# Reading a minibinder interface on a TlpA family reductase

The surface this binder covers is built mostly from loops, where exposed aromatic and aliphatic side chains lie among charged ones. It belongs to a TlpA family protein disulfide reductase from Flavobacterium. The binder is a helical miniprotein of 93 residues.

Target sequence: MKRFFLLSLFFVILTSFKTGNNPFDTFVAQNKGKVILVDFWASWCKPCREELKKLPKFKKKFDGKDVVYVYISMDIEDAKWKKAIEEEGLTEDTHFLNYPIKGSEVLKGQSVGAIPRYMIIDKKGKLVNADAPHYGKDLAKEIEKYLAE

Starting binder: SEAEKERKKWKKKVKELIKFVHKLLKKAGVDISKEKMEEIAEEKYKRGEAEPEPAVYEVVEQVLPEYGKDGVLEEIAEKLKKKIKKMKKREAQ

Every structure and outcome here comes from computation, and none has been checked by experiment. Each variant makes one replacement in the template, meaning the best design so far.

## Helices 3 and 4 against the target's loops

Binder E61, in helix 3, hydrogen-bonds to target N98. What does E61Y do?

Result: The variant is far less likely to bind, by the model, and has no reliable placement on the target. Without one, the contacts cannot explain the setback.

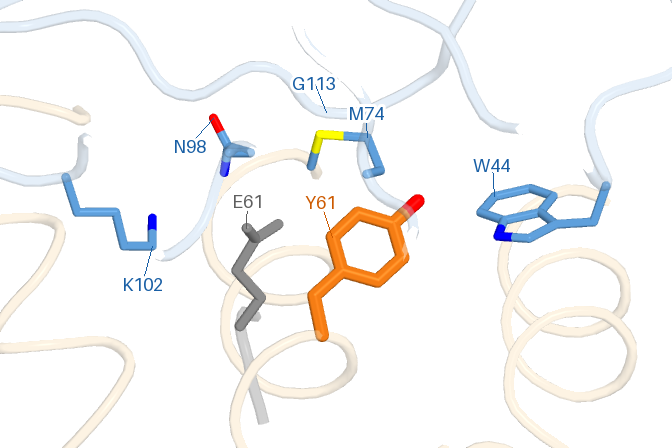
E61Y near target W44, M74, N98 and K102, with the old side chain gray, the new one orange and target residues blue. Throughout, dashed lines are the polar contacts of just the one model drawn; the discussion ignores those that don't recur across predictions.

Binder A77, in helix 4, rests against target Y99. How does the longer side chain of A77M fare?

Result: It comes out far behind in the prediction, with no settled binding arrangement. Alanine probably allows a close approach to the target ring that methionine obstructs.

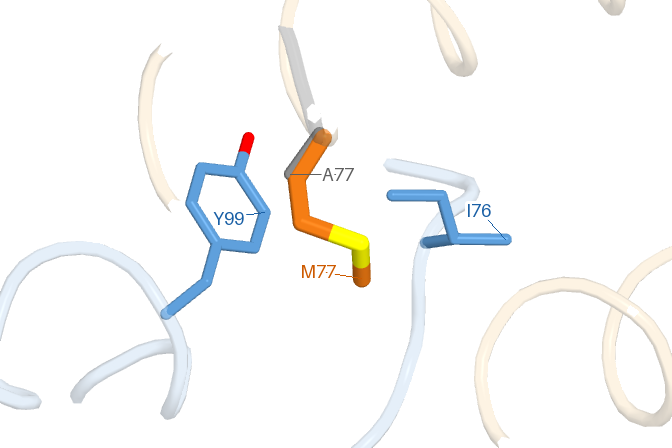
A77M laid onto the template's pose, beside target I76 and Y99.

Binder L73, also in helix 4, touches target Y99 and K102. What follows when L73D puts an acid near that lysine?

Result: The replacement is predicted to impair binding severely, and the docking becomes uncertain. Aspartate may be too short to replace leucine's packing or pair well with the lysine.

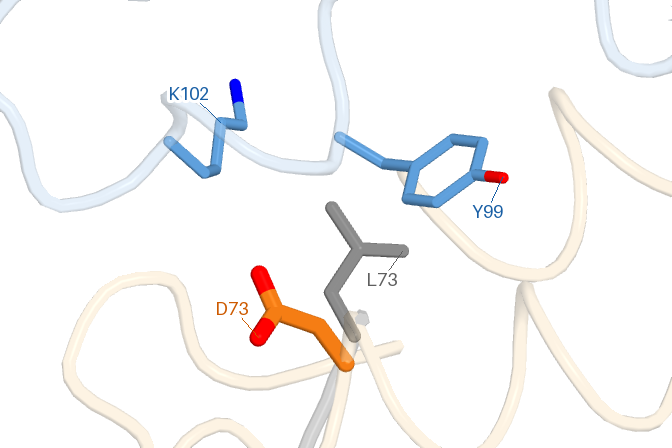
L73D laid onto the template's pose, beside target Y99 and K102.

Farther along helix 4, binder I84 contacts target I76 and E77. Does the positive charge of I84K suit these neighbors?

Result: This variant falls far behind, and the model cannot place it with confidence. Any attraction to the glutamate seems insufficient to make up for isoleucine's nonpolar packing.

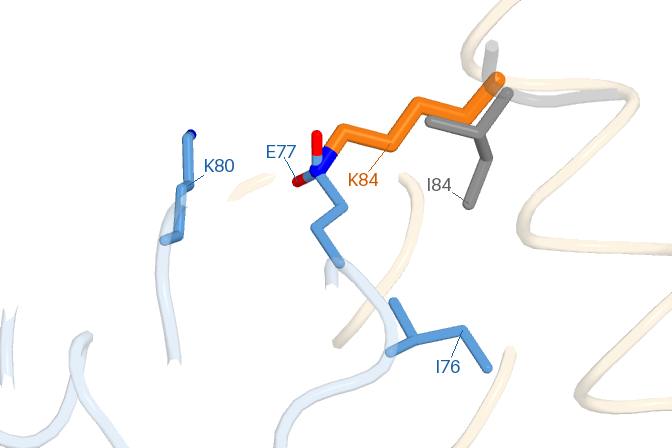
I84K laid onto the template's pose, beside target I76, E77 and K80.

Binder E58, in helix 3, lies against target W44. What happens when E58L removes its charge?

Result: The design is far more likely to bind, by the model, and E58L enters the template. Leucine touches the same tryptophan, so the likely gain is a better chemical match: hydrocarbon covers the ring without the cost of drawing a carboxylate out of water.

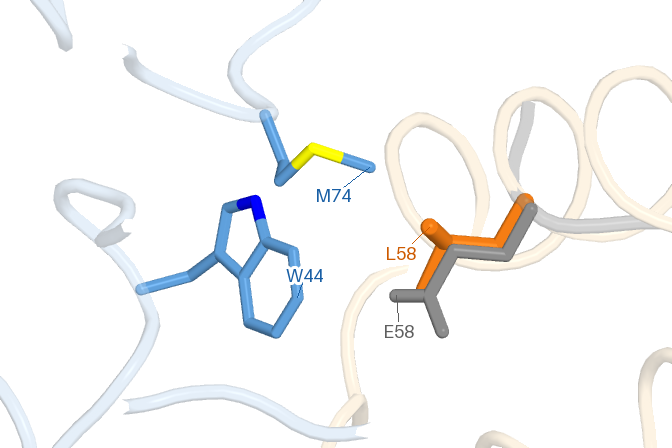
E58L with target W44 and M74.

On this template, binder A77 still meets target Y99. How does a branched side chain do in A77L?

Result: A large loss of binding is predicted, with no dependable pose. Taken with methionine, this suggests that the space is too tight for a large side chain, even a nonpolar one.

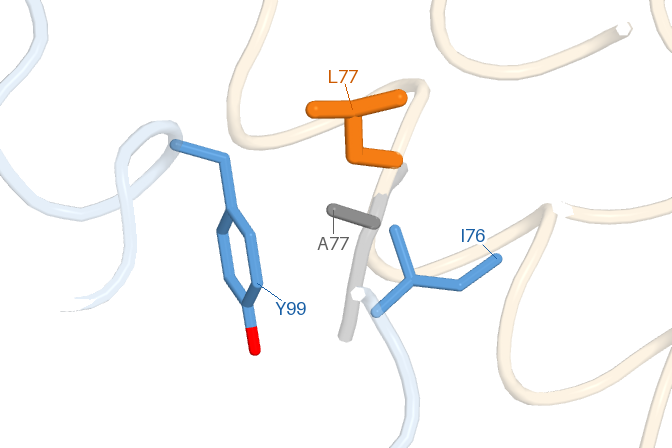
A77L with target I76 and Y99.

What about I84R, which puts arginine where the binder's isoleucine touches target I76 and E77?

Result: The variant is much less likely to bind, by the model, and its position is unresolved. Both long, positive side chains fare poorly, pointing to a preference for compact hydrocarbon beside target I76.

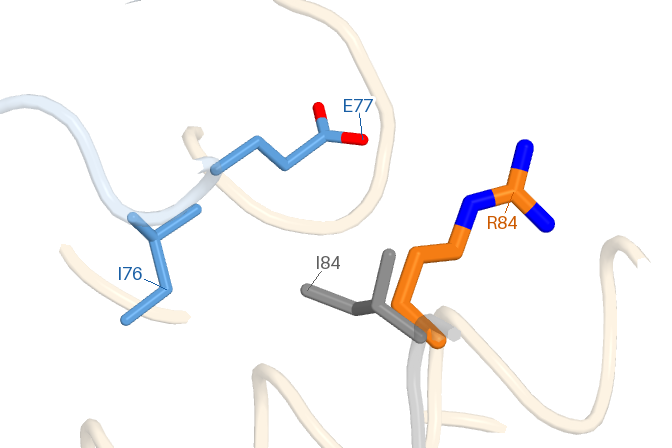
I84R laid onto the template's pose, beside target I76 and E77.

## Around target K102, E77 and Y99

Binder L73 leans on target Y99 and K102. What does L73E, with an acid one carbon longer than aspartate, do here?

Result: The prediction is about level, so the template keeps leucine. Glutamate forms a salt bridge with target K102 but leaves Y99. Elsewhere, binder Y57 replaces E61 in bonding to target N98, while binder E49 and E78 lose a contact with target W44 and a hydrogen bond to target Y99, respectively. The salt bridge may offset these losses. Reach could explain the contrast with aspartate, but the templates also differ.

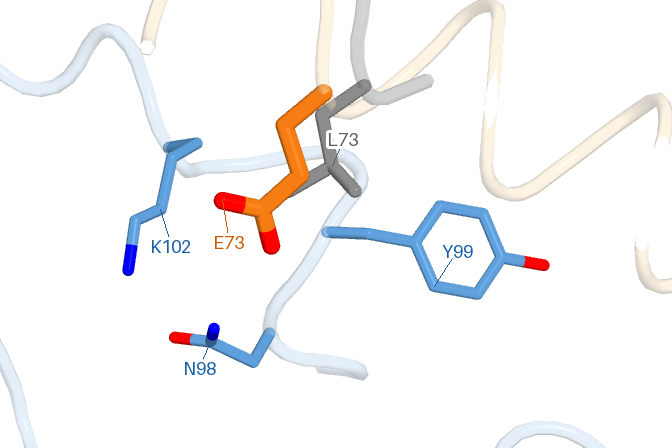
L73E with target N98, Y99 and K102.

Binder E53, in helix 3, touches target E77, bringing two negative charges close. What comes of the uncharged replacement E53M?

Result: It comes out far behind in the prediction. Methionine contacts target I76 and E77, but binder I84 loses both, and binder E61 loses its hydrogen bond to target N98. Methionine may displace packing that matters more than the apparent repulsion.

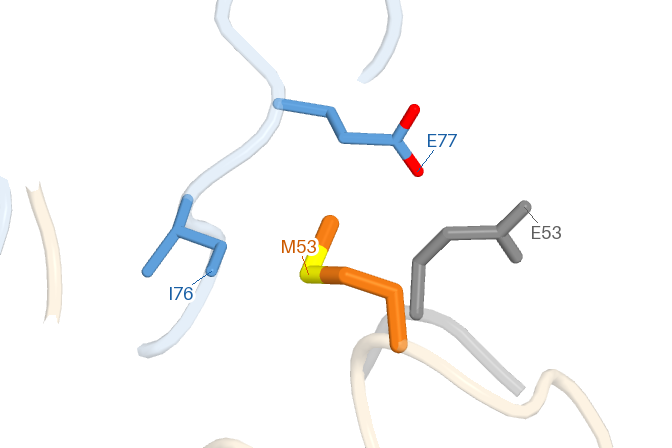
E53M with target I76 and E77.

Binder K81, in helix 4, forms a salt bridge with target D78 and a hydrogen bond with target Y99. How does an aromatic ring serve in K81F?

Result: Binding is predicted to be greatly impaired, and no trustworthy pose emerges. Phenylalanine can make neither polar interaction, and its rigid ring may fit poorly.

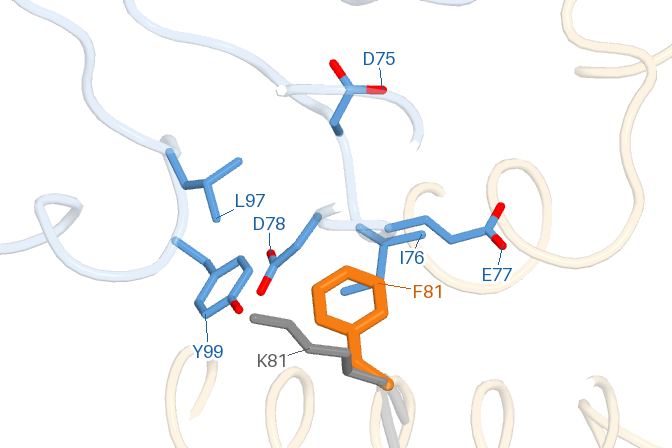
K81F laid onto the template's pose, near target I76, D78 and Y99.

Binder D70, in a loop, only grazes target K102. What is the effect of D70V?

Result: Predicted binding hardly changes, and aspartate stays. Valine does settle against the lysine, but that contact apparently adds little.

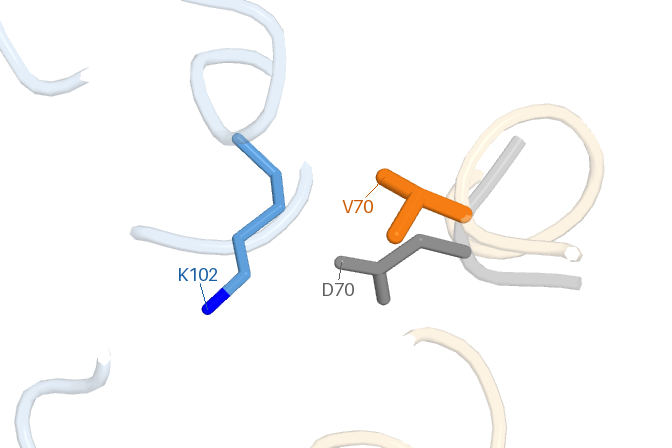
D70V with target K102.

Near the end of helix 4, binder K88 pairs with target E77 while sitting close to the like charge of target K80. What does K88R change?

Result: The two designs are about even in the prediction, so lysine remains. Arginine keeps the salt bridge and the nearby repulsion, which probably explains the tie. Binder K81 gains packing with target Y99, while binder E53 loses it with target E77.

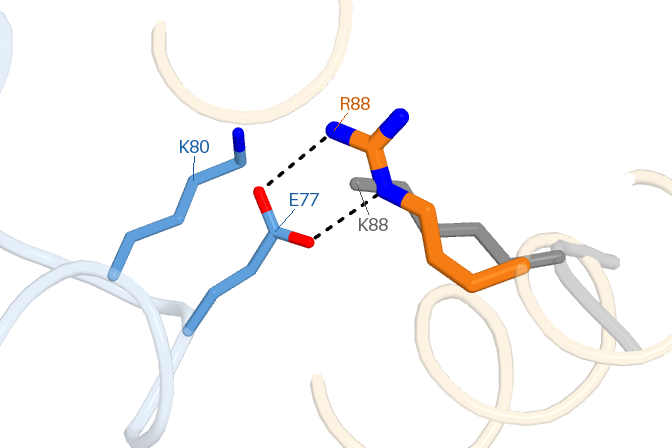
K88R with target E77 and K80.

Binder Y57, in helix 3, nestles among target M74, I76 and Y99. How does Y57R fare in that setting?

Result: By the model, it is far less likely to bind, and it lacks a convincing docked position. This largely nonpolar patch probably suits a ring much better than a charged group.

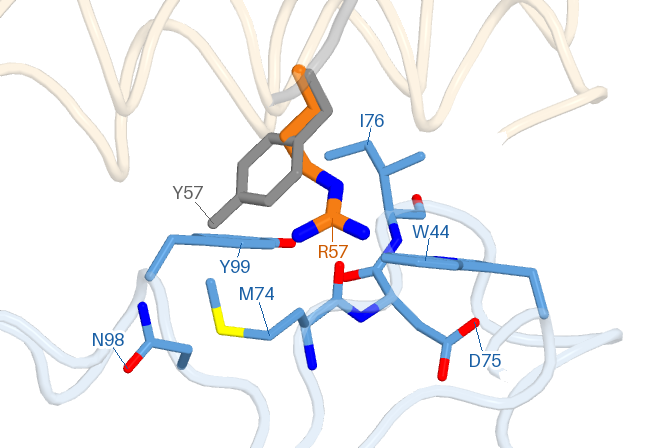
Y57R laid onto the template's pose, near target M74, I76, N98 and Y99.

Binder K88 has both an attraction to target E77 and a repulsion from target K80. What happens when K88Y removes its charge?

Result: The variant comes out behind in the prediction. Tyrosine touches and hydrogen-bonds to target E77, but the salt bridge goes, as does the bond from binder E61 to target N98. The charge pair seems to be worth its repulsive cost.

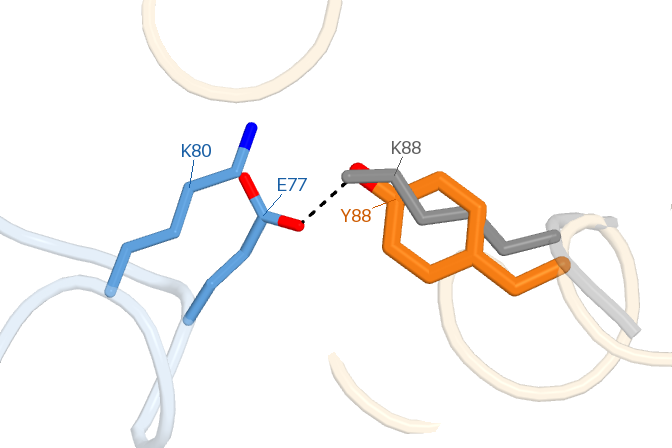
K88Y with target E77 and K80.

## Around target M74, W44 and D78

Binder E61 now touches target M74, hydrogen-bonds to N98 and forms a salt bridge with K102. What does E61Y do on a template carrying L58?

Result: This time it is predicted to improve binding, and it joins the template. Tyrosine lies against target M74 and K102, while binder Y57 takes up the hydrogen bond to target N98. Only E58L separates this variant from the earlier E61Y, so the outcome depends on that neighbor. Perhaps leucine anchors helix 3 well enough to allow the exchange.

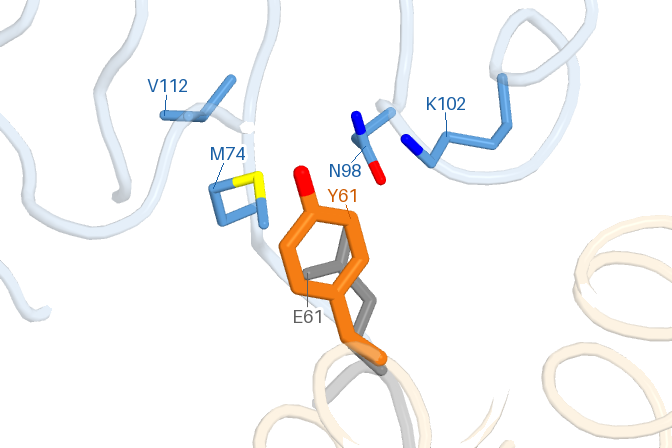
E61Y with target M74, N98, K102 and V112.

Binder G48, in helix 2, has no lasting contact with the target. What follows from adding a large side chain with G48Y?

Result: The variant comes out ahead in the prediction and becomes the template. Tyrosine reaches target W44, C45 and I115 and hydrogen-bonds to the I115 backbone. The backbones of binder L64 and P65 gain hydrogen bonds to target K102, and P65 meets target S111. This broader footprint probably outweighs the packing lost between binder E49 and target W44, and between binder E53 and target E77.

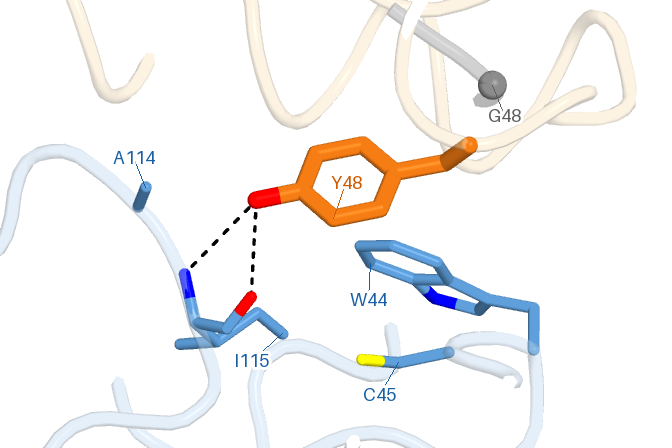
G48Y with target W44, C45, A114 and I115.

Binder K81 touches target I76, pairs with D78 and hydrogen-bonds to Y99. How does K81R compare?

Result: The prediction is essentially unchanged, and lysine is retained. Arginine keeps the contacts with target I76 and Y99 but loses the salt bridge, suggesting that this charge pair is dispensable here.

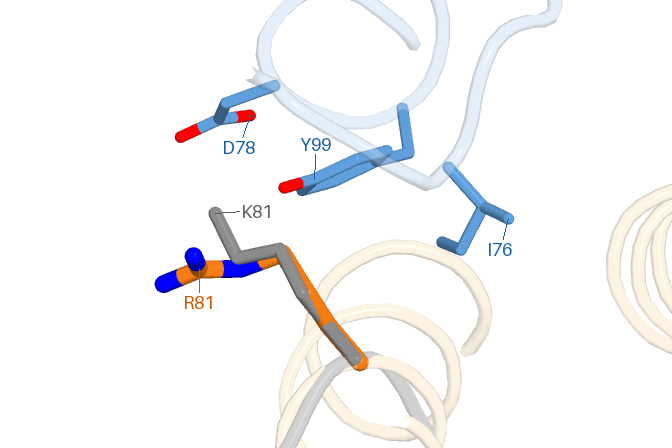
K81R with target I76, D78 and Y99.

## The whole interface

The best design carries E58L, E61Y and G48Y and is far more likely to bind than the start, by the model.

Final binder: SEAEKERKKWKKKVKELIKFVHKLLKKAGVDISKEKMEEIAEEKYKRYEAEPEPAVYLVVYQVLPEYGKDGVLEEIAEKLKKKIKKMKKREAQ

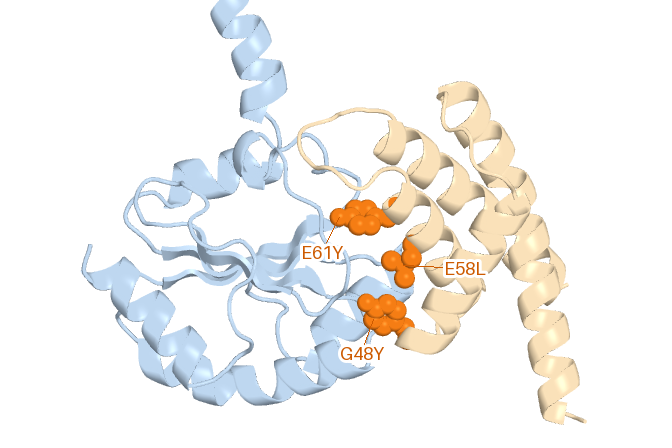
The final complex, with the target pale blue, the binder pale orange and the side chains from G48Y, E58L and E61Y as orange spheres.

The predictions favor nonpolar and aromatic cover over target W44, M74 and I76. On the binder, that means leucine at 58, tyrosines at 48 and 57, isoleucine at 84, and tyrosine at 61 once L58 is present. In the final model, the binder loop from L64 to G68 adds backbone hydrogen bonds to target K102, G109 and Q110, although no variant tests those binder residues directly.

Along binder helix 4, the predictions favor a small alanine at 77 against target Y99, lysine or arginine at 81 and 88, and leucine at 73, where glutamate is also tolerated alongside L58. They disfavor bulk at 77, positive charge at 57 or 84, the aromatic replacements at 81 and 88, methionine at 53 and, at least on the starting design, aspartate at 73.